Engineer: What is the target, and what are we starting from?

Target sequence: MKAMILAAGKGERMRPLTLHTPKPLVPVAGQPLIEYHLRALAAAGVTEVVINHAWLGQQIEDHLGDGSRFGLSIRYSPEGEPLETGGGIFKALPLLGDAPFLLVNGDVWTDYDFARLQAPLQGLAHLVLVDNPGHHGRGDFRLVGEQVVDGDDAPGTLTFSGISVLHPALFEGCQAGAFKLAPLLRQAMAAGKVSGEHYRGHWVDVGTLERLAEAESLIGERA
Starting binder sequence: QKTKEEKFLEAKEAFEEALIEIYNRYHEAYREGGNSKESRELFRAFKELYRAYERFLEEYEEEQR

This is the structural model for those sequences.
Amino acid sequence: MKAMILAAGKGERMRPLTLHTPKPLVPVAGQPLIEYHLRALAAAGVTEVVINHAWLGQQIEDHLGDGSRFGLSIRYSPEGEPLETGGGIFKALPLLGDAPFLLVNGDVWTDYDFARLQAPLQGLAHLVLVDNPGHHGRGDFRLVGEQVVDGDDAPGTLTFSGISVLHPALFEGCQAGAFKLAPLLRQAMAAGKVSGEHYRGHWVDVGTLERLAEAESLIGERA
Amino acid sequence: QKTKEEKFLEAKEAFEEALIEIYNRYHEAYREGGNSKESRELFRAFKELYRAYERFLEEYEEEQR
Repeated sequence: MKAMILAAGKGERMRPLTLHTPKPLVPVAGQPLIEYHLRALAAAGVTEVVINHAWLGQQIEDHLGDGSRFGLSIRYSPEGEPLETGGGIFKALPLLGDAPFLLVNGDVWTDYDFARLQAPLQGLAHLVLVDNPGHHGRGDFRLVGEQVVDGDDAPGTLTFSGISVLHPALFEGCQAGAFKLAPLLRQAMAAGKVSGEHYRGHWVDVGTLERLAEAESLIGERA
Repeated sequence: QKTKEEKFLEAKEAFEEALIEIYNRYHEAYREGGNSKESRELFRAFKELYRAYERFLEEYEEEQR
């Protein structure tokens, strides 16, 4: 199974650390954020990774190279301008191929074991959901048995972790350009084609310096 | 003579350079010794300076209103 890491964000909320360094390369507990994902993917048996980028993207390519030092083969999908998550994945589909692929949001830190996602995909997507963080109390979706459904303002919502398995067929009918992923996922949910799980381990969306500090603390406790 | 805006931008850049430098020293200390006393002290200093930076930005914005 190939994997894609989403790394095209500007990281404006992490300024000044991101003024001259792309967010995926900002160190967290002594290691660039994206390298946690690369090492975890390799440990799960992934061999091919696609990384998209836009802001300071050449630094990402220069730093990570062809991925051989991680035991990986890395290919890059440069976007130039922001395409949003849906548009960025769509542009990268020729590199990902025709089989389901693992999707990782580069903005998170987690101890989730990606090896848990090697089972065959039954529908169009499988989502890893987490408890709602304090800054996202509304959540995104609900988990009913193993099916993910829209939250619909109902109680018991969970937050999409940014970790998933997607089938390329999810993007049938899309056109090149900027568009979000969530509407495609909601359409697939309405058709009953999205499964999921609730991860209760450590997960941080490293979007601000406060959440960077949270990630540092969690990693430091484990060391 | 420097304008108020030019003085603000100079101070802002100085804050940002100091934050980046402390964070780089923290990263180096963590890489060399892990979660040591030195790395914890540097990270604490970074957080304290960051709070001062945020107050500096907020005070300037309030003065412009």

Analyst: The target is N-acetylmuramate alpha-1-phosphate uridylyltransferase, a bacterial enzyme of cell-wall recycling, and the sequence may be one domain of it. The binder is a 65-residue minibinder. Everything here, structures and outcomes alike, is computed; nothing has been measured.

Engineer: What does the site look like?

Analyst: It is mostly greasy, with a few polar features. One part is the stretch from target Pro16 to Leu19, and another is the loop from Val26 to Pro32, which offers exposed backbone. The third is the helical segment from Leu209 to Gly220, where Glu216 adds a negative charge. In the starting model, binder helix 1 covers the first two parts and reaches Glu216, while helix 2 lies along the third.

Engineer: Can you tell me, is the Tyr26 to Lys plus His27 to Thr variant better, worse, or the same as the baseline for binding the target?

Analyst: Better, by prediction, and it becomes the baseline. Both positions are on helix 1. Tyr26 hydrogen-bonds to target Glu216 and packs against it; Lys26 forms a salt bridge there instead. His27 touches target Pro27 and Gly30, while the smaller Thr27 keeps only Pro27. Binder Arg31 also gains a hydrogen bond to the backbone of Gly30. Opposite charges meeting at Glu216 probably help, but the two changes are not separated.

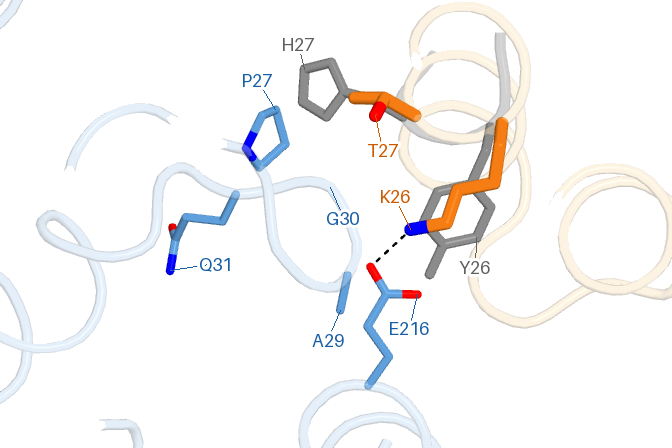
Close-up of Tyr26 to Lys and His27 to Thr near target Pro27, Ala29, Gly30 and Glu216, with old side chains gray, new ones orange and target residues blue. These views use one predicted model apiece and draw its polar contacts as dashes; the text goes by what most predictions agree on, which may be fewer bonds.

Engineer: Is the Ile20 to Thr plus Arg31 to Gln variant a weaker or stronger partner for the target?

Analyst: Weaker, the model predicts, so the baseline stays. On helix 1, Ile20 rests against target Pro16, and Thr20 holds no steady contact. Gln31 keeps Arg31's contacts with Gly30, including the hydrogen bond to its backbone. The visible loss is therefore at position 20, where Thr is probably too polar and short for a greasy patch. A contribution from position 31 can't be excluded.

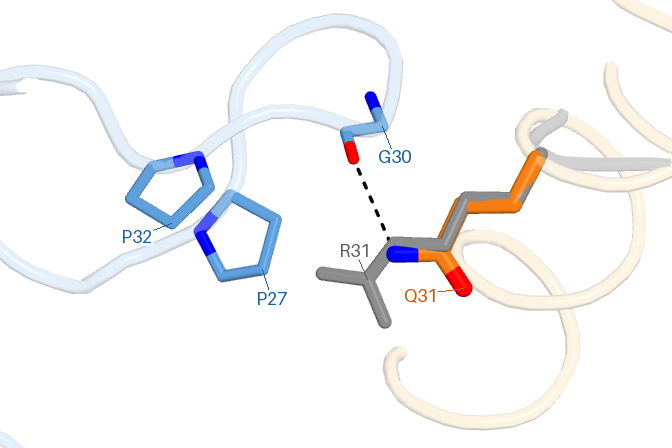
Close-up of Arg31 to Gln, with target Pro27, Gly30 and Pro32 drawn.

Engineer: Phe43 to Met: good idea or bad idea for binding?

Analyst: Good idea; predicted affinity rises, and this is the new baseline. On helix 2, Phe43 packs against target Leu212 and Ala213. Met43 keeps Ala213 and swaps Leu212 for Glu216. Elsewhere, Tyr23 regains contact with Pro27, and Lys26 adds a hydrogen bond to the backbone of Ala29. As the only change, Met43 earns the credit, perhaps because a slimmer, unbranched side chain fits better here.

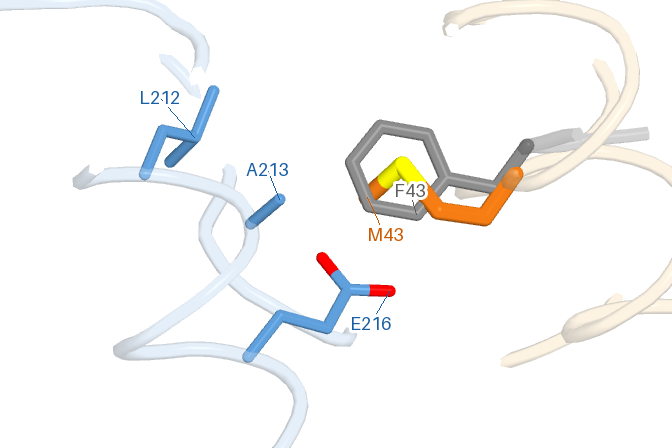
Close-up of Phe43 to Met beside target Leu212, Ala213 and Glu216.

Engineer: Give me a call on Ile20 to Phe plus Arg31 to Asp: keep, cut, or indifferent?

Analyst: Cut; binding is predicted to worsen greatly, and the baseline holds. The model finds no placement it trusts, so there are no new contacts to compare. At stake are Ile20's packing on Pro16 and Arg31's hold on Gly30. Asp is shorter than Arg and reverses its charge, which may cost that hold, but the bulkier Phe20 could be equally to blame.

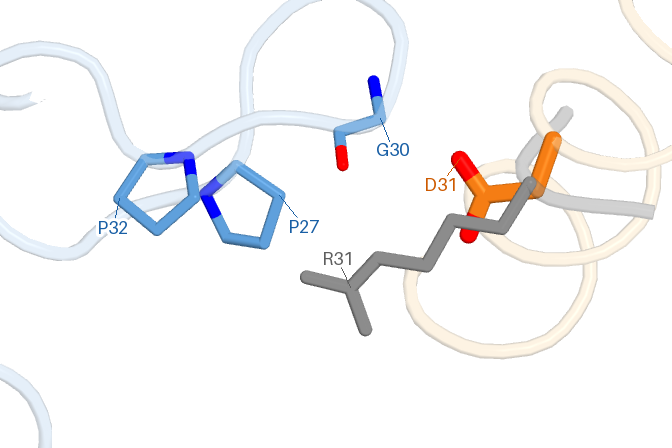
Close-up of Arg31 to Asp, showing target Pro27, Gly30 and Pro32.

Engineer: Is the Leu19 to Gln plus Met43 to Val variant better, worse, or the same as the baseline?

Analyst: Much worse, according to the prediction, and it is not carried forward. Again the pose can't be relied on. In the baseline, Leu19 on helix 1 packs on target Pro16, and Met43 on helix 2 touches Ala213 and Glu216. Gln19 puts a polar group against a greasy proline, a likely handicap, though Val43 is also shorter than Met and the pair can't be split.

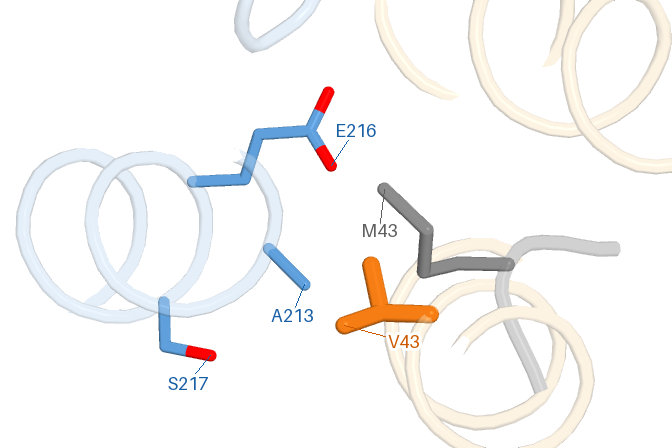
Close-up of Met43 to Val near target Ala213, Glu216 and Ser217.

Engineer: And Leu19 to Arg alone: a weaker or stronger partner?

Analyst: Far weaker, it is predicted; the baseline stands. With a single change, the fault lies at position 19. Leu19 covers target Pro16, and with Arg19 the model loses any dependable docking. The likely reason is that a long, charged side chain suits a greasy contact poorly.

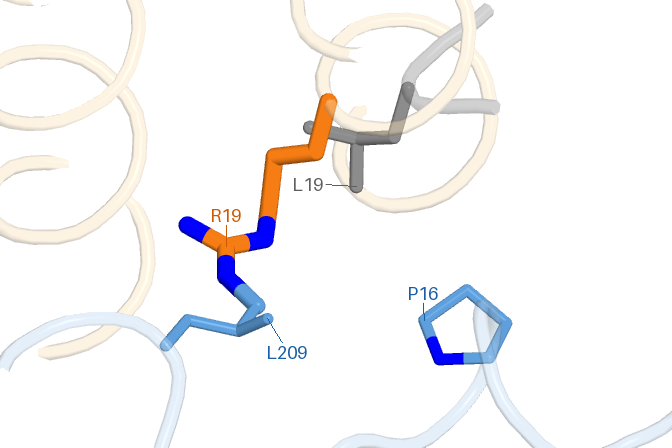
Close-up of Leu19 to Arg, with target Pro16 and Leu209 drawn.

Engineer: Leu19 to Phe plus Tyr23 to Met: good idea or bad idea?

Analyst: Bad idea; predicted binding drops sharply, and the baseline is kept. Tyr23, on helix 1, packs on target Leu17, Pro27 and Leu212, and hydrogen-bonds to the backbone of Pro27. Met23 is greasy but has no hydroxyl, so that bond probably goes. Phe19 is also larger than Leu, and with no trustworthy pose the blame stays shared.

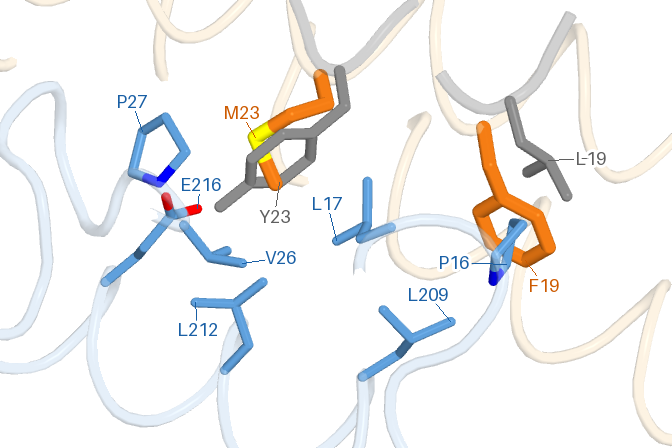
Close-up of Leu19 to Phe and Tyr23 to Met, with target Pro16, Leu17, Pro27 and Leu212 among the residues drawn.

Engineer: Lys26 to Tyr plus Thr27 to Met: keep, cut, or indifferent?

Analyst: Cut; the prediction is far worse binding, and the baseline is unchanged. Lys26 has its salt bridge with target Glu216 and its hydrogen bond to the Ala29 backbone, while Thr27 sits on Pro27. Tyr26 gives up the positive charge, a plausible cost. Yet the starting design also has Tyr26 and still docks, so that residue alone may not explain so large a fall. Met27 may matter too.

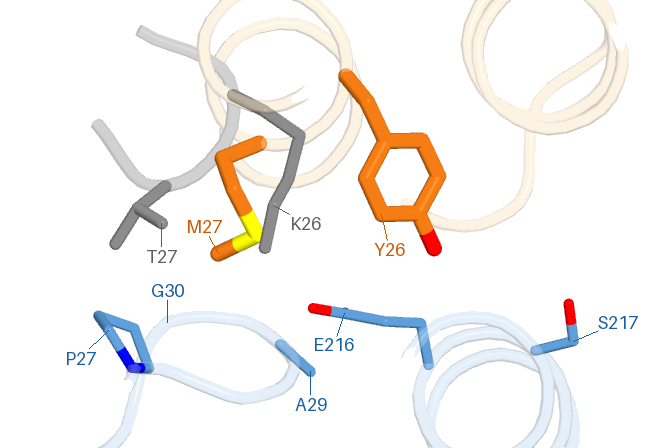
Close-up of Lys26 to Tyr and Thr27 to Met around target Pro27, Ala29, Gly30 and Glu216.

Engineer: Is Tyr23 to Ile plus Tyr53 to Leu better, worse, or the same?

Analyst: Much worse, as modelled, so the baseline remains. Tyr23 is the busier residue, with its greasy contacts and its bond to the Pro27 backbone; Tyr53, on helix 2, only grazes target Pro16. Ile23 has neither ring nor hydroxyl, which makes it the likelier culprit. That is an inference, since the model commits to no pose.

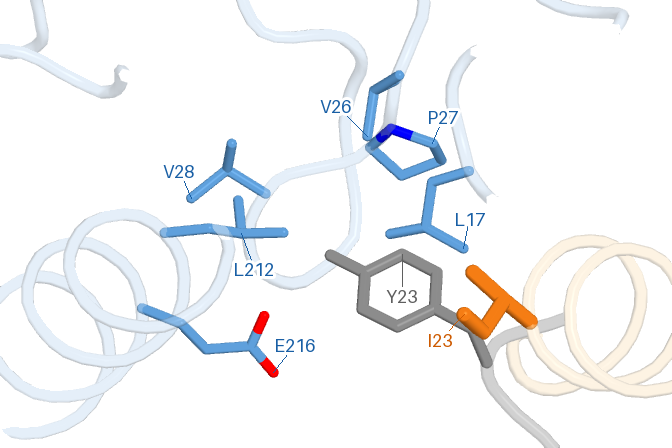
Close-up of Tyr23 to Ile, the variant laid onto the earlier design's pose, with target Leu17, Pro27, Leu212 and Glu216 among the residues drawn.

Engineer: Does Lys26 to Leu plus Tyr53 to Lys make a weaker or stronger partner?

Analyst: Far weaker, by prediction, and the baseline stays put. Leu26 cannot form the salt bridge with target Glu216 or the hydrogen bond to Ala29's backbone, which probably hurts. Lys53 replaces a residue with only a slight touch on Pro16, but its share is unknown, because the docking is too uncertain to read.

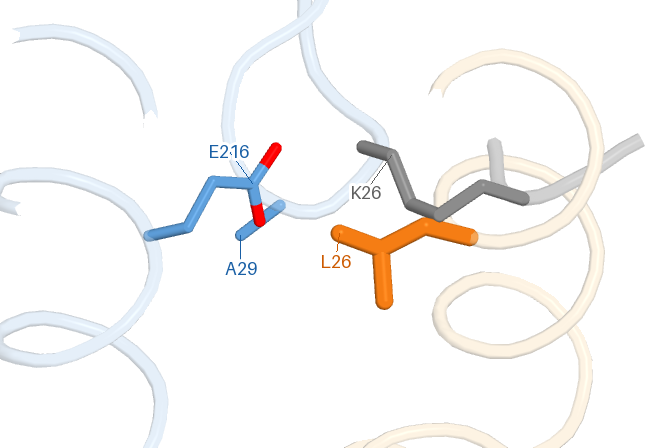
Close-up of Lys26 to Leu beside target Ala29 and Glu216.

Engineer: Tyr30 to Trp: good idea or bad idea?

Analyst: Neither, really; predicted binding holds about steady, and the baseline keeps Tyr30. On helix 1, Tyr30 packs on target Ala29 and Gly30. Trp30 keeps both and spreads onto Glu216, Ile219 and Gly220. Both are large aromatics, which may be why they rank alike, but the contacts don't show why the extra reach brings no gain.

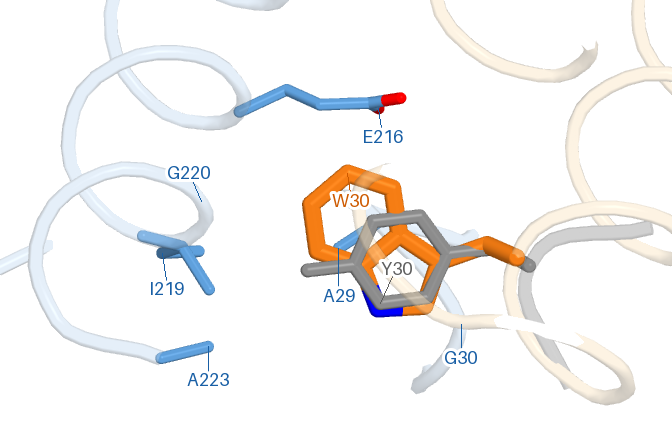
Close-up of Tyr30 to Trp, with target Ala29, Gly30, Glu216, Ile219 and Gly220 among the residues drawn.

Engineer: Lys47 to Phe plus Glu54 to Arg: keep, cut, or indifferent?

Analyst: Keep; binding is predicted to improve, and this becomes the baseline. Both sit on helix 2. Lys47 makes only faint contact with target Ala213, whereas Phe47 packs on Leu209, Glu210 and Ala213. Position 54 has no steady contact before or after. The new greasy contact is the likelier source of the gain, though Arg54 isn't tested alone.

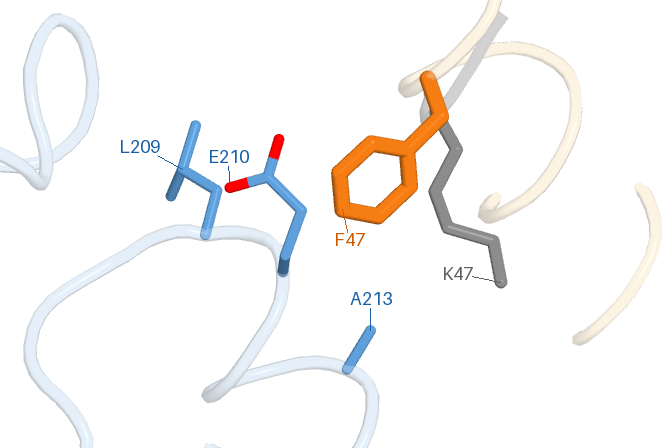
Close-up of Lys47 to Phe against target Leu209, Glu210 and Ala213.

Engineer: Is Leu19 to Val better, worse, or the same?

Analyst: About the same, the model says, so the baseline is left alone. Val19 still packs on target Pro16, and neighbouring Ile20 picks up Leu17. Val is smaller but still greasy, which is probably what this spot needs.

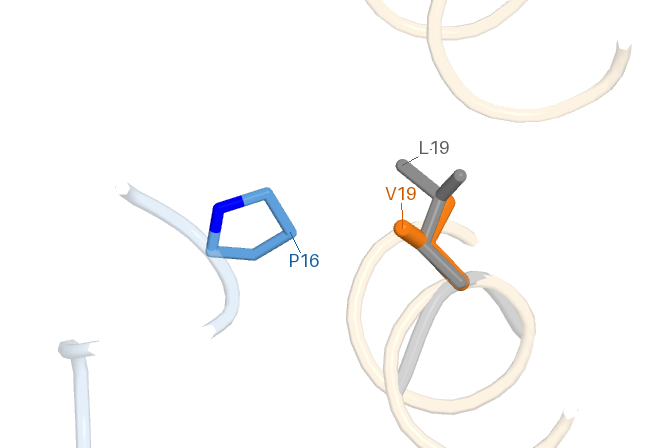
Close-up of Leu19 to Val at target Pro16.

Engineer: Tyr53 to Phe: a weaker or stronger partner?

Analyst: Apparently neither; predicted binding is roughly level, and the baseline keeps Tyr53. Its light touch on target Pro16 disappears with Phe53. So slight a contact probably contributes little.

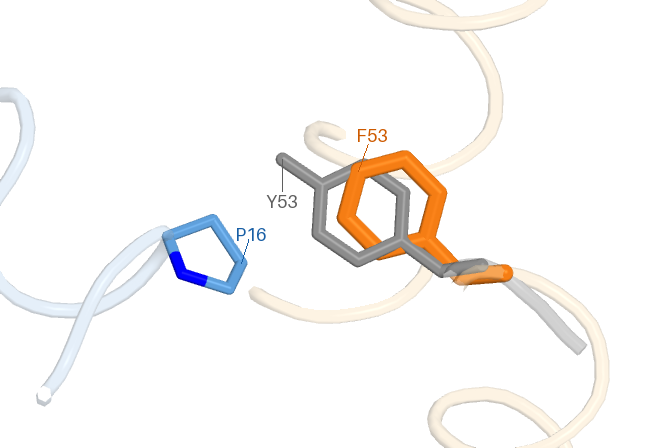
Close-up of Tyr53 to Phe, with target Pro16 drawn.

Engineer: Glu16 to Tyr plus Phe46 to Ile: good idea or bad idea?

Analyst: Bad idea; predicted binding drops, and the baseline is retained. On helix 1, Glu16 packs on target Pro16 and Leu19. Tyr16 keeps Leu19, adds His20 and hydrogen-bonds to Thr21, but leaves Pro16. On helix 2, Phe46 spans Leu17 and Leu209, while Ile46 keeps only Leu209, probably because it is smaller. Other contacts shift as well: Tyr30 gains backbone hydrogen bonds, while Lys26 loses its bond to Ala29. The contacts don't settle which change costs more.

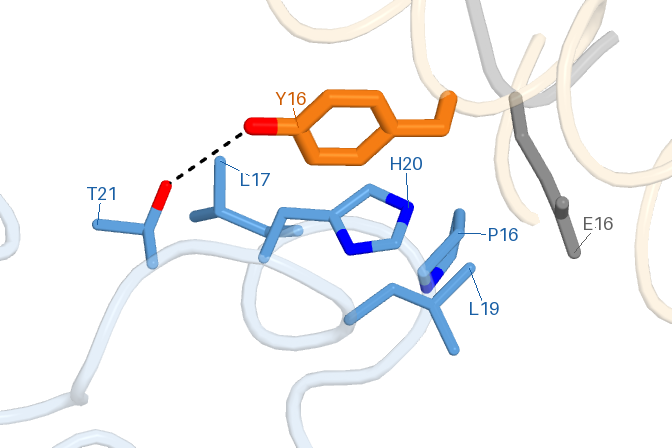
Close-up of Glu16 to Tyr near target Pro16, Leu17, Leu19, His20 and Thr21.

Engineer: So which design ends up best?

Analyst: The one with Lys26, Thr27, Met43, Phe47 and Arg54. It is predicted to bind far better than the starting design, with a confident modelled interface.

Final binder sequence: QKTKEEKFLEAKEAFEEALIEIYNRKTEAYREGGNSKESRELMRAFFELYRAYRRFLEEYEEEQR

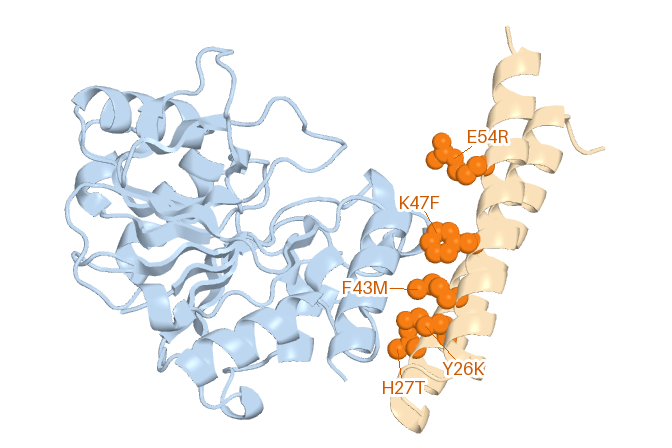
The whole final complex, target pale blue and binder pale orange, with the side chains that differ from the start as orange spheres.

Engineer: What does this target want from a binder?

Analyst: The predictions favor a greasy helix 1 face against target Pro16 and Leu17. Position 19 wants a modest greasy side chain: Leu and Val rank alike, Arg alone fails, and Gln and Phe fail in pairs. Ile20 looks worth keeping, though Thr and Phe were tried only alongside changes at Arg31.

Tyr23 appears to matter for both its ring and its hydroxyl; Met and Ile lose there, always with a partner change. Position 26 favors Lys, facing Glu216, with the same caveat. Position 30 accepts either Tyr or Trp.

On helix 2, Met beats Phe at position 43. Aromatics at 46 and 47 suit the greasy surface around Leu209, though neither is tested alone. Position 53 tolerates Phe.

What to avoid is charge against Pro16 and, more tentatively, losing the positive charge opposite Glu216. Nor should extra contacts be taken as a promise of tighter binding: Trp30 adds several and is predicted to gain nothing.